# Changing an antibody Fv against a helix-turn-helix protein

The target is a helix-turn-helix protein from Gammaproteobacteria.

Target sequence: MTISIQKHDTVVAGLMQDILRQAQDRGWSQGELAERASVPDSSISRIKRTGRADLATLARLASAVGLRLTLVPDSDFTEKLTRGDLF

Starting Fv, numbered sequentially along each chain: VH: EVQLQESGAELMKPGASVKISCKATGYTITDYAMEWIKQRPGHSLEWIGEINISAGEIYYNEKVKGKVTFTADASSNTAYMQLSSLTSEDSAVYYCARADFGLAYWGQGTTLTVSS VL: DIELTQSPATLSVTPGDSVSLSCRASQSVRGFLHWYQQKSHESPRLLIKYASTLESGIPSRFSGSGSGTDFTLSINSVETEDFGVYFCQQIYSLPLTFGGGTKLDIK

Computed backbone of the complex, before any changes:
């Protein structure tokens, strides 16, 4: 349980790295990604340094590469319910 | 392949100025902040500051304010750190490092020796 | 400034031993803490990102844990190549700061 708290602080970095990989696959420069996402040119370099971004900025960047941020059920909770581990 | 190549070792007299270069290959320096780190012999790593060209942002550790100036030349893909009014306290190894969700890429270090 | 206090300053062990290195922050840095290894005459090498994420290419005998103010780097079954100095770094707020280091020596 303590280890999973640390995972939350890596979410932005992980998502941003995925977005950057998508932009690289399209042959976009970092500036082109920023322009298409309608975010300041500086946003991406700041995210790379800090590992932090507000959700709207991250959502704009994802949308620019054809991705949508969404919530999905936790598969561990669903698996435990199916096996009866919760009851 | 990402590499950071720093300029060679420097032997300087007190009161002089020196400019250390950090040439990047394998990526464009405007895409990442560049960190500068000092290490005196037998001491820990000390953050000097950073330059983020795309953000137009330069941050200096308050401890080095007035001593250090960061610049960069996008056309040569090179970052620079200038140290002024050198003293023996400035004798150290100086590193540049690229900020990319941690510092995975470092220059090889520039040894600066300040002696009378 | 956020002070990072590493302990012990020096740790002498035999290859095959398992060890834990401590880094304590003067105030919470949440999970925004990295670990580096530095061998003599070399640049630091990134080991662990965000307290617990192993950097690509780093052996799985290295692991990190902690959040807030108390962090641990663990090495399971130390190898001769692991001797050197280990630094923690917080990236939560400026100025960025490093711990004083823990030297891992052969006993």
């Amino acid at each position: 349980m303590t280890i999973s708290i640390q995972k939350h602080d890596t979410v932005v970095a992980g998502l941003m790295q995925d977005i950057l990989r998508q932009a690289q696959d399209r042959g976009w420069s970092q500036g082109e990604l920023a322009e298409r996402a309608s975010v300041p040119d500086s946003s991406i370099s700041r995210i790379k340094r800090t590992g932090r971004a507000d959700l709207a900025t991250l959502a704009r960047l994802a949308s620019a590469v054809g991705l949508r941020l969404t919530l999905v059920p936790d598969s561990d909770f669903t698996e435990k319910l199916t096996r009866g581990d919760l009851f | 392949e990402v590499q950071l190549q720093e300029s060679g070792a420097e032997l300087m007299k007190p009161g002089a100025s020196v400019k250390i270069s950090c040439k990047a290959t394998g990526y464009t320096i405007t895409d990442y902040a560049m960190e500068w780190i000092k290490q005196r012999p037998g001491h820990s790593l000390e953050w000097i500051g950073e330059i983020n060209i795309s953000a137009g942002e330069i941050y200096y550790n308050e401890k080095v304010k007035g001593k250090v100036t960061f610049t960069a030349d996008a056309s040569s893909n090179t970052a620079y750190m200038q140290l002024s009014s050198l003293t023996s306290e400035d004798s150290a190894v100086y590193y540049c490092a690229r900020a990319d969700f941690g510092l995975a890429y470092w220059g090889q270090g520039t040894t600066l020796t300040v002696s009378s | 400034d956020i002070e990072l206090t590493q302990s012990p300053a020096t740790l002498s062990v035999t290859p095959g031993d398992s060890v834990s290195l401590s880094c304590r922050a003067s105030q919470s840095v949440r999970g925004f803490l990295h670990w580096y290894q530095q061998k003599s005459h070399e640049s630091p090498r990134l080991l662990i990102k965000y307290a617990s994420t192993l950097e690509s290419g780093i052996p799985s005998r290295f692991s990190g844990s902690g959040s807030g103010t108390d962090f641990t780097l663990s090495i399971n079954s130390v190898e001769t190549e692991d001797f050197g100095v280990y630094f923690c770094q917080q990236i939560y707020s400026l100025p960025l700061t490093f711990g004083g280091g823990t030297k891992l020596d052969i006993k």

Nothing here was measured: every structure and outcome is a computed prediction.

## VL R30L

What happens when leucine replaces this CDR-L1 arginine? The change is predicted to stabilize the complex, and the candidate becomes the running best. The arginine lies against target D9 and forms a salt bridge with it, while leucine keeps only the contact. Exposed salt bridges often gain little over solvation by water, so fit may matter more here than charge.

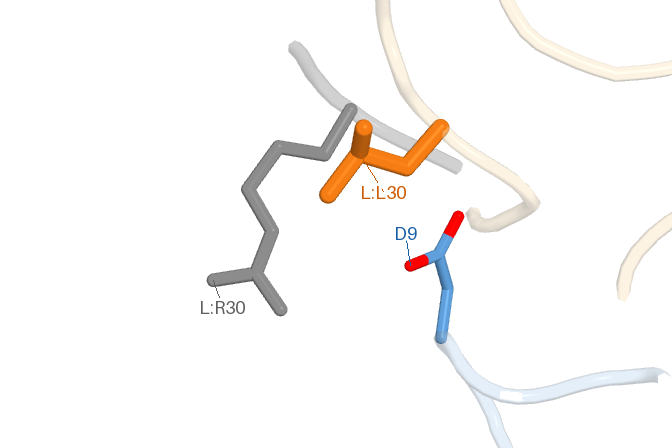
VL R30L beside target D9, with the old side chain gray, the new one orange and the target blue. The close-ups each come from a single predicted structure, whose polar contacts are dashed; the text goes by what most predictions agree on, which may be fewer bonds.

## VH S54A + VL F32T

How do smaller side chains fare in CDR-H2 and CDR-L1? They come out far behind in the prediction. VH S54 had touched target S42 and hydrogen-bonded to target S45, and VL F32 had rested against target R52. The candidate cannot be placed reliably on the target, and the loss of either the hydroxyl or the ring could be responsible.

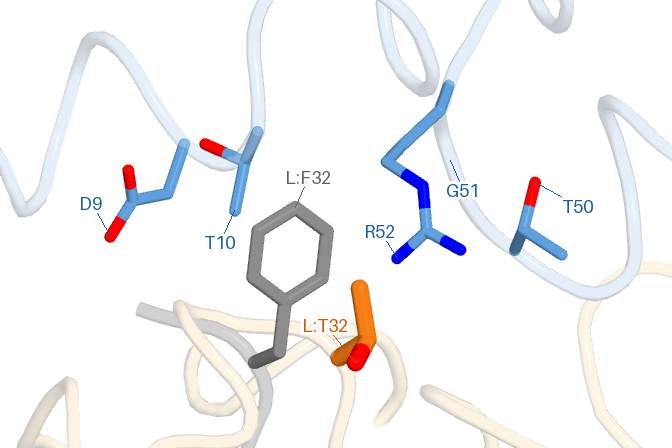
VL F32T with target D9, T10 and T50 to R52.

## VH A99N

Does asparagine suit this CDR-H3 position? It is predicted to destabilize the complex. Both alanine and asparagine touch target R49, so the larger, polar side chain finds no new partner. It may crowd the site or shed water without a hydrogen bond in return.

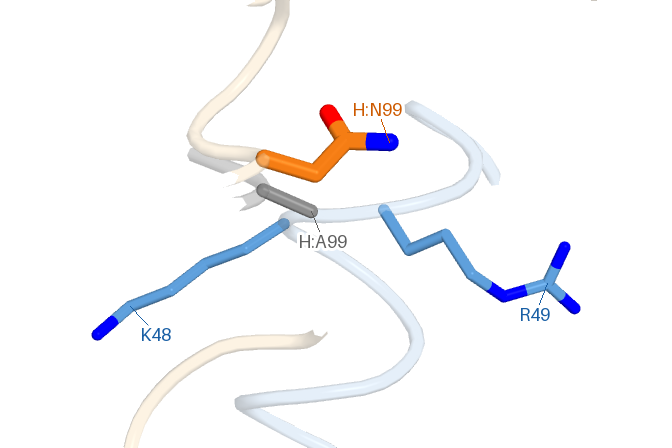
VH A99N next to target K48 and R49.

## VL L30Y + VL F32P

What do tyrosine and proline do together in CDR-L1? The pair is predicted to destabilize the complex severely. VL L30 had met target D9 and VL F32 target R52, but now no trustworthy binding arrangement emerges. Proline removes an aromatic face and constrains the backbone, while tyrosine adds bulk, and their effects cannot be separated.

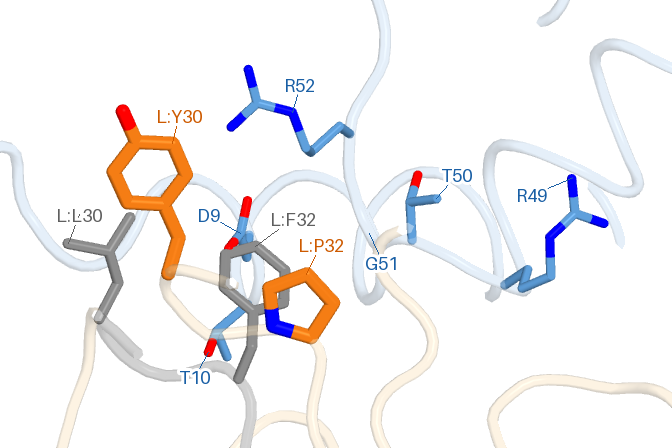
VL L30Y + VL F32P with target D9, T10 and R49 to R52.

## VL G31H

And if the glycine between those positions becomes histidine? The candidate falls far behind in the prediction. Glycine only grazes target D9 and T10, whereas histidine presses against both and hydrogen-bonds to D9, including through the backbone. These richer contacts do not explain the result. Perhaps the loop needs a backbone shape that glycine adopts most easily.

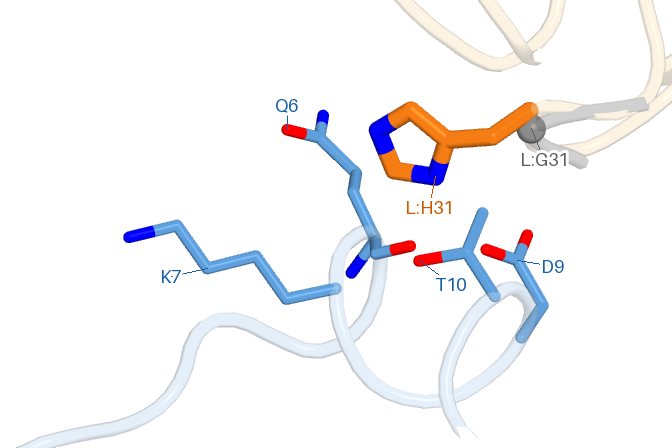
VL G31H near target Q6, K7, D9 and T10.

## VH D31F + VH F101I

How does the Fv respond to gaining a phenylalanine in CDR-H1 and losing one in CDR-H3? It comes out far behind in the prediction, with its position on the target uncertain. VH D31 had touched target Q30 and made a backbone hydrogen bond to it, though close to the like charge of target D41. VH F101 had nestled among target A13, M16, Q17, L20, I47, K48 and G51, with a backbone-to-backbone hydrogen bond to K48. Branched isoleucine may fill that largely nonpolar pocket poorly, but neither change is tested alone.

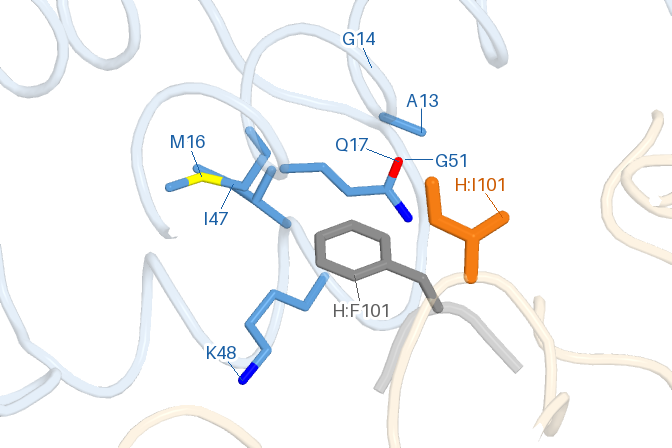
VH F101I among target A13, M16, Q17, I47, K48 and G51.

## VL L30V

Is valine interchangeable with leucine in CDR-L1? The prediction puts valine behind. It still touches target D9, and VL S67 gains a contact with target Q6, so the contacts offer no clear cause. Valine is shorter and branches nearer the backbone, which suggests that shape counts here as well as nonpolar character.

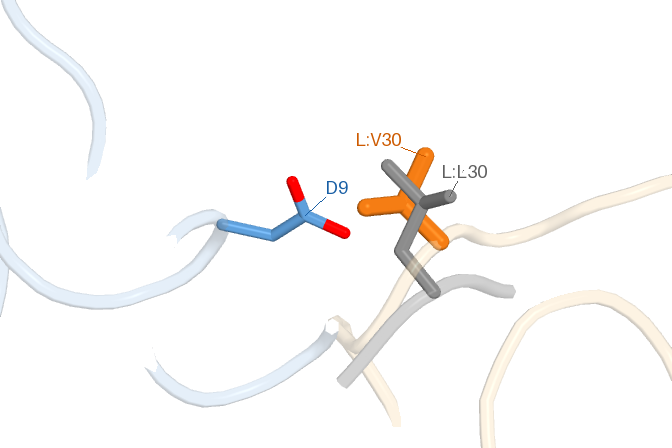
VL L30V beside target D9.

## VH N52R

What does arginine bring to this CDR-H2 site? A large destabilization is predicted, and no dependable model of the complex results. The asparagine had hydrogen-bonded to target S45. Arginine may be too long for that role, and it brings positive charge toward a helix that already carries target R46 and R49.

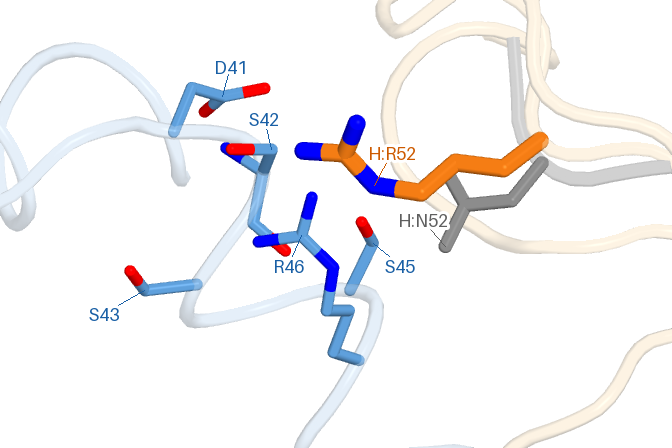
VH N52R laid onto the earlier design's pose, with target D41, S42, S45 and R46.

## VL G31T

How does threonine compare with the CDR-L1 glycine? It is predicted to destabilize the complex greatly. Where glycine hardly reached the target, threonine touches target Q6 and D9 and hydrogen-bonds to D9, but VL K49 loses its hydrogen bond to target Q17. Two quite different side chains have now added local contacts and fared badly, which points to a need for glycine's size or flexibility.

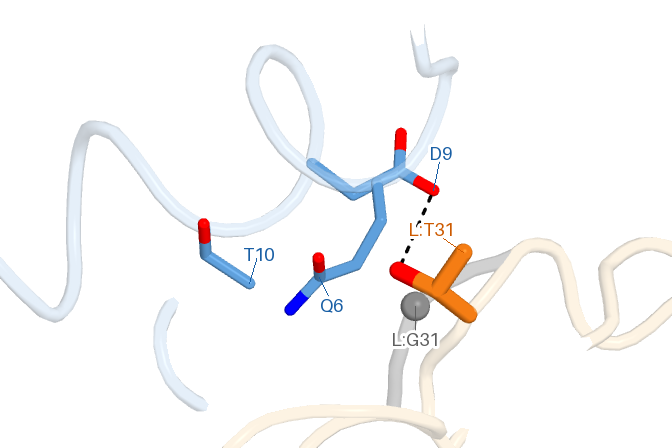
VL G31T with target Q6, D9 and T10.

## VH F101N + VL Y50A

What follows from replacing aromatic residues in both CDR-H3 and CDR-L2? The candidate lands far behind in the prediction and has no well-defined placement. VH F101 had filled the pocket around target M16 and I47, and VL Y50 had covered neighboring target T10 and A13. Both changes remove broad, flat surfaces, so either or both could account for the loss.

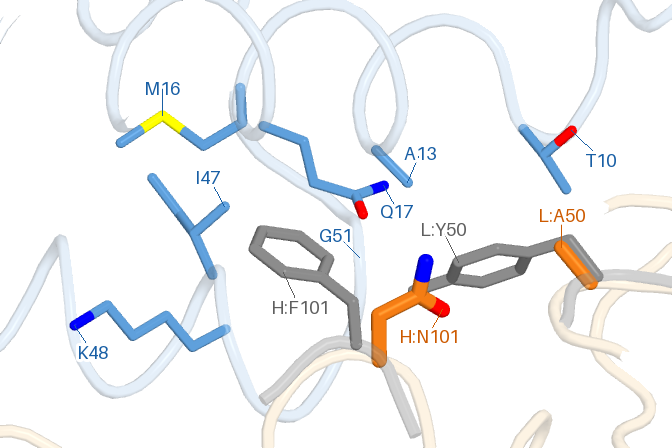
VH F101N + VL Y50A laid onto the earlier design's pose, with target T10, A13, M16, Q17, I47 and K48.

## VH A99S + VH F101L

What about two fairly conservative changes in CDR-H3? Together they are predicted to destabilize the complex sharply, leaving the binding mode unresolved. VH A99 had touched target R49, and serine adds a hydroxyl there. Leucine stays nonpolar but lacks the flat ring that VH F101 set in the target pocket. Either difference could matter.

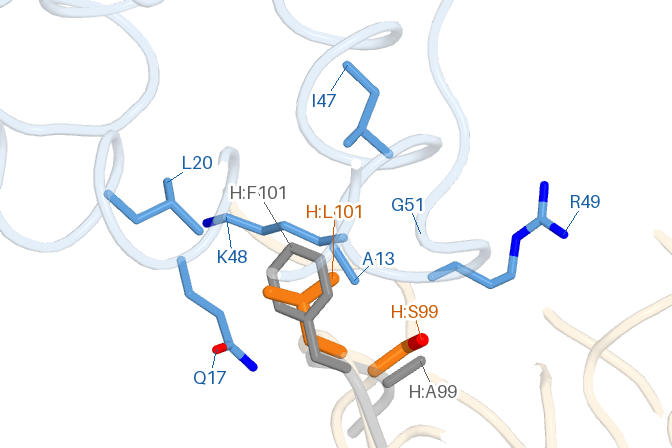
VH A99S + VH F101L with target A13, Q17, L20 and I47 to R49.

## VH A33P + VL Y92D

How do proline in CDR-H1 and aspartate in CDR-L3 fare? They come out ahead in the prediction, and both are carried into the new running best. VH P33 keeps alanine's contact with target R49 and also reaches target S45. VL D92 retains the backbone hydrogen bond to target R52 and trades tyrosine's packing for a salt bridge.

Elsewhere, VH D31 gains a backbone hydrogen bond to target S45 and VL L96 meets target R49, while hydrogen bonds from VH Y32 to target K48 and VH N52 to target S45 disappear. A stiffer loop and a complementary charge are both plausible benefits, but the credit belongs to the pair.

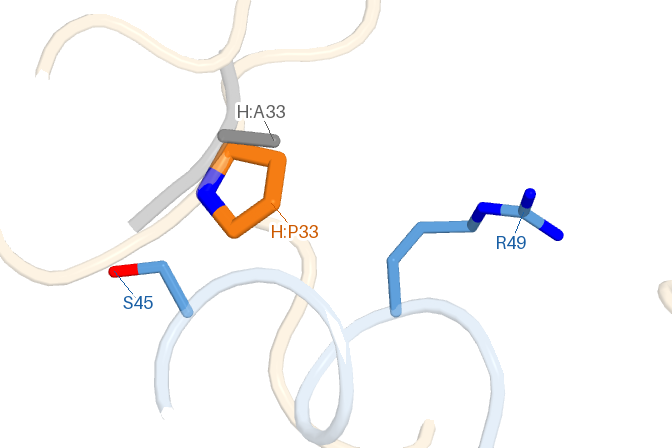
VH A33P against target S45 and R49.

## VH F101Y

What difference does one hydroxyl make in CDR-H3? The candidate drops far behind in the prediction and cannot be positioned with confidence. Phenylalanine had sat among nonpolar target residues such as M16, L20 and I47, where a hydroxyl may find neither room nor a partner. Because this change stands alone, it is the clearest evidence that the pocket is selective, in line with the paired isoleucine, asparagine and leucine candidates.

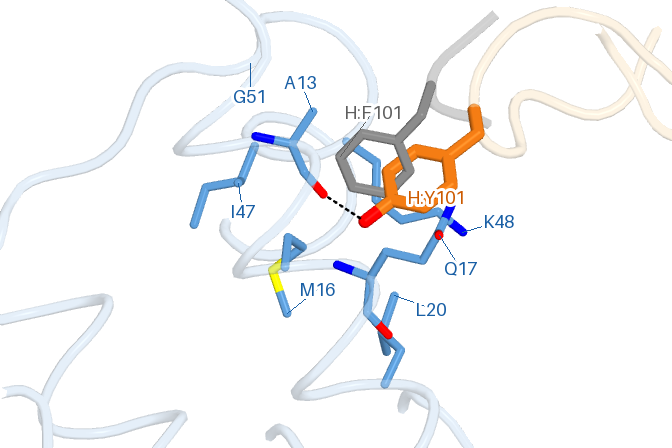
VH F101Y among target A13, M16, Q17, L20, I47, K48 and G51.

## VH D100N

What if the adjacent aspartate becomes its neutral amide? This is predicted to destabilize the complex heavily, and no reliable arrangement is found. VH D100 only brushes target K48, so direct contact explains little. Its charge may complement this basic stretch of the target, or its carboxylate may help shape CDR-H3.

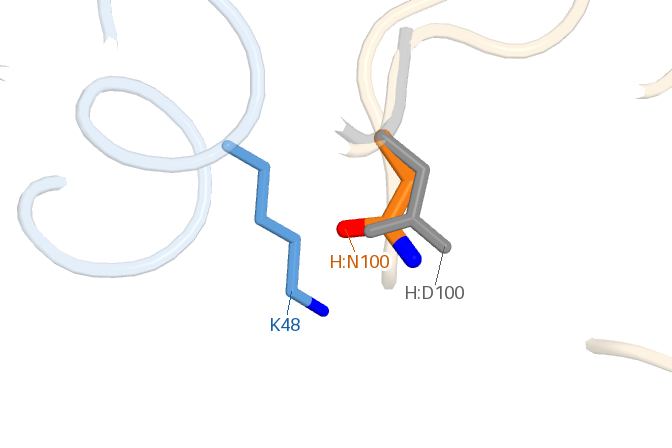
VH D100N laid onto the earlier design's pose, near target K48.

## VH A99N + VL K49Q

How does the CDR-H3 asparagine behave alongside a framework glutamine? The prediction places the pair far behind, with no credible placement on the target. VH A99 had touched target R49, and VL K49 had hydrogen-bonded to target Q17. VH A99N is a suspect because it lost ground alone in an earlier design, but the share of VL K49Q is unknown.

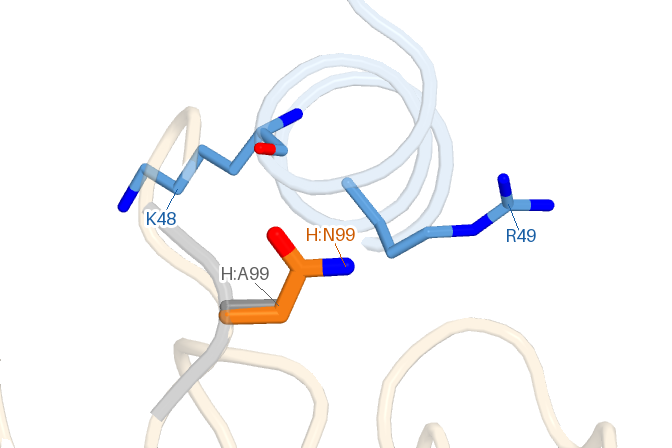
VH A99N laid onto the earlier design's pose, with target K48 and R49.

## VH S54L

Does leucine suit this CDR-H2 position? The prediction is about level, so the running best keeps serine. Leucine maintains contact with target S42 and reaches target D41, but gives up the hydrogen bond to target S45. VH D31 also loses its backbone hydrogen bond to target Q30. Added packing may offset those losses, and the serine hydroxyl appears dispensable in this setting.

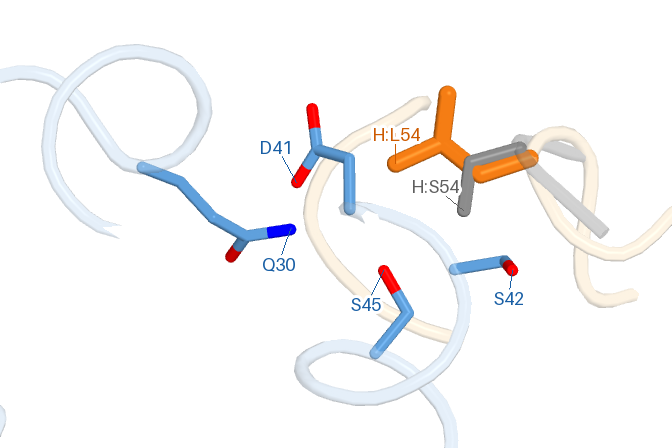
VH S54L with target Q30, D41, S42 and S45.

## VH Y32N + VL K49Q

What happens when the framework glutamine is paired with asparagine in CDR-H1? The combination is predicted to stabilize the complex and becomes the running best. VH Y32 had only leaned against target K48, whereas asparagine touches it and adds a hydrogen bond, although VH D31 loses a backbone hydrogen bond to that lysine. VL Q49 preserves the hydrogen bond to target Q17 while removing a positive charge, which may suit a basic target surface. Neither change is isolated, but glutamine is evidently tolerated in this combination.

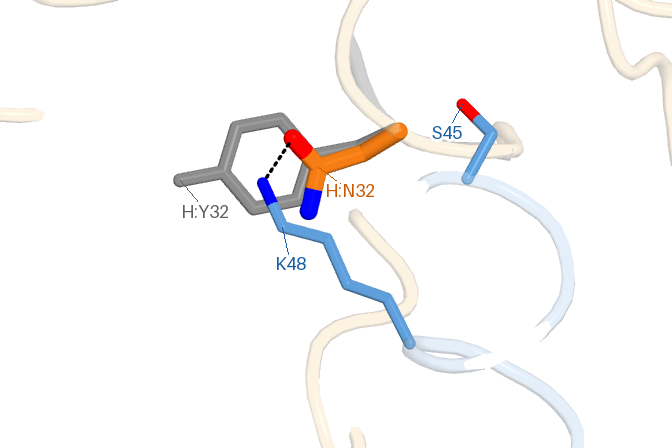
VH Y32N beside target S45 and K48.

## What this target wants from a binder

The best design overall carries VH Y32N + VH A33P + VL R30L + VL K49Q + VL Y92D. It comes out far ahead of the start in the prediction, with a confidently modelled interface.

Final Fv: VH: EVQLQESGAELMKPGASVKISCKATGYTITDNPMEWIKQRPGHSLEWIGEINISAGEIYYNEKVKGKVTFTADASSNTAYMQLSSLTSEDSAVYYCARADFGLAYWGQGTTLTVSS VL: DIELTQSPATLSVTPGDSVSLSCRASQSVLGFLHWYQQKSHESPRLLIQYASTLESGIPSRFSGSGSGTDFTLSINSVETEDFGVYFCQQIDSLPLTFGGGTKLDIK

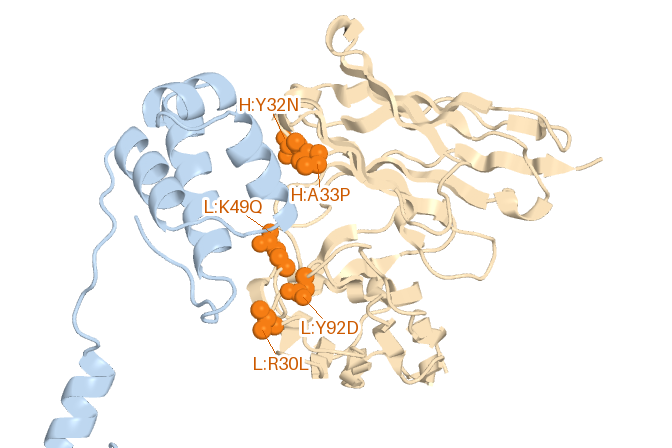
The final complex, with the target pale blue, the binder pale orange and side chains that differ from the start as orange spheres.

The predictions favor phenylalanine at VH 101, in the pocket between the target's A13 to L20 helix and its I47 to G51 stretch. Around it they favor acidic partners for the target's arginines: VH E57 for R46 and VH E50 for R49, both left untested, and VL D92 for R52. VH D100 is worth keeping despite its slight contact.

Compact residues suit the target's S45 to R49 face, with alanine at VH 99 and, as parts of paired changes, asparagine at VH 32 and proline at VH 33. Glutamine at VL 49 serves target Q17, and VH 54 accepts serine or leucine. Near target D9, the predictions prefer leucine at VL 30 and glycine at VL 31. The aromatic VL F32 and VL Y50 seem worth retaining, though they were only replaced in pairs.

The predictions argue against replacing VH F101, even with tyrosine, and against enlarging VL G31 or VH A99, neutralizing VH D100 or putting arginine at VH 52. Extra contacts alone are a poor guide, since side chains that add them can still leave a design far behind.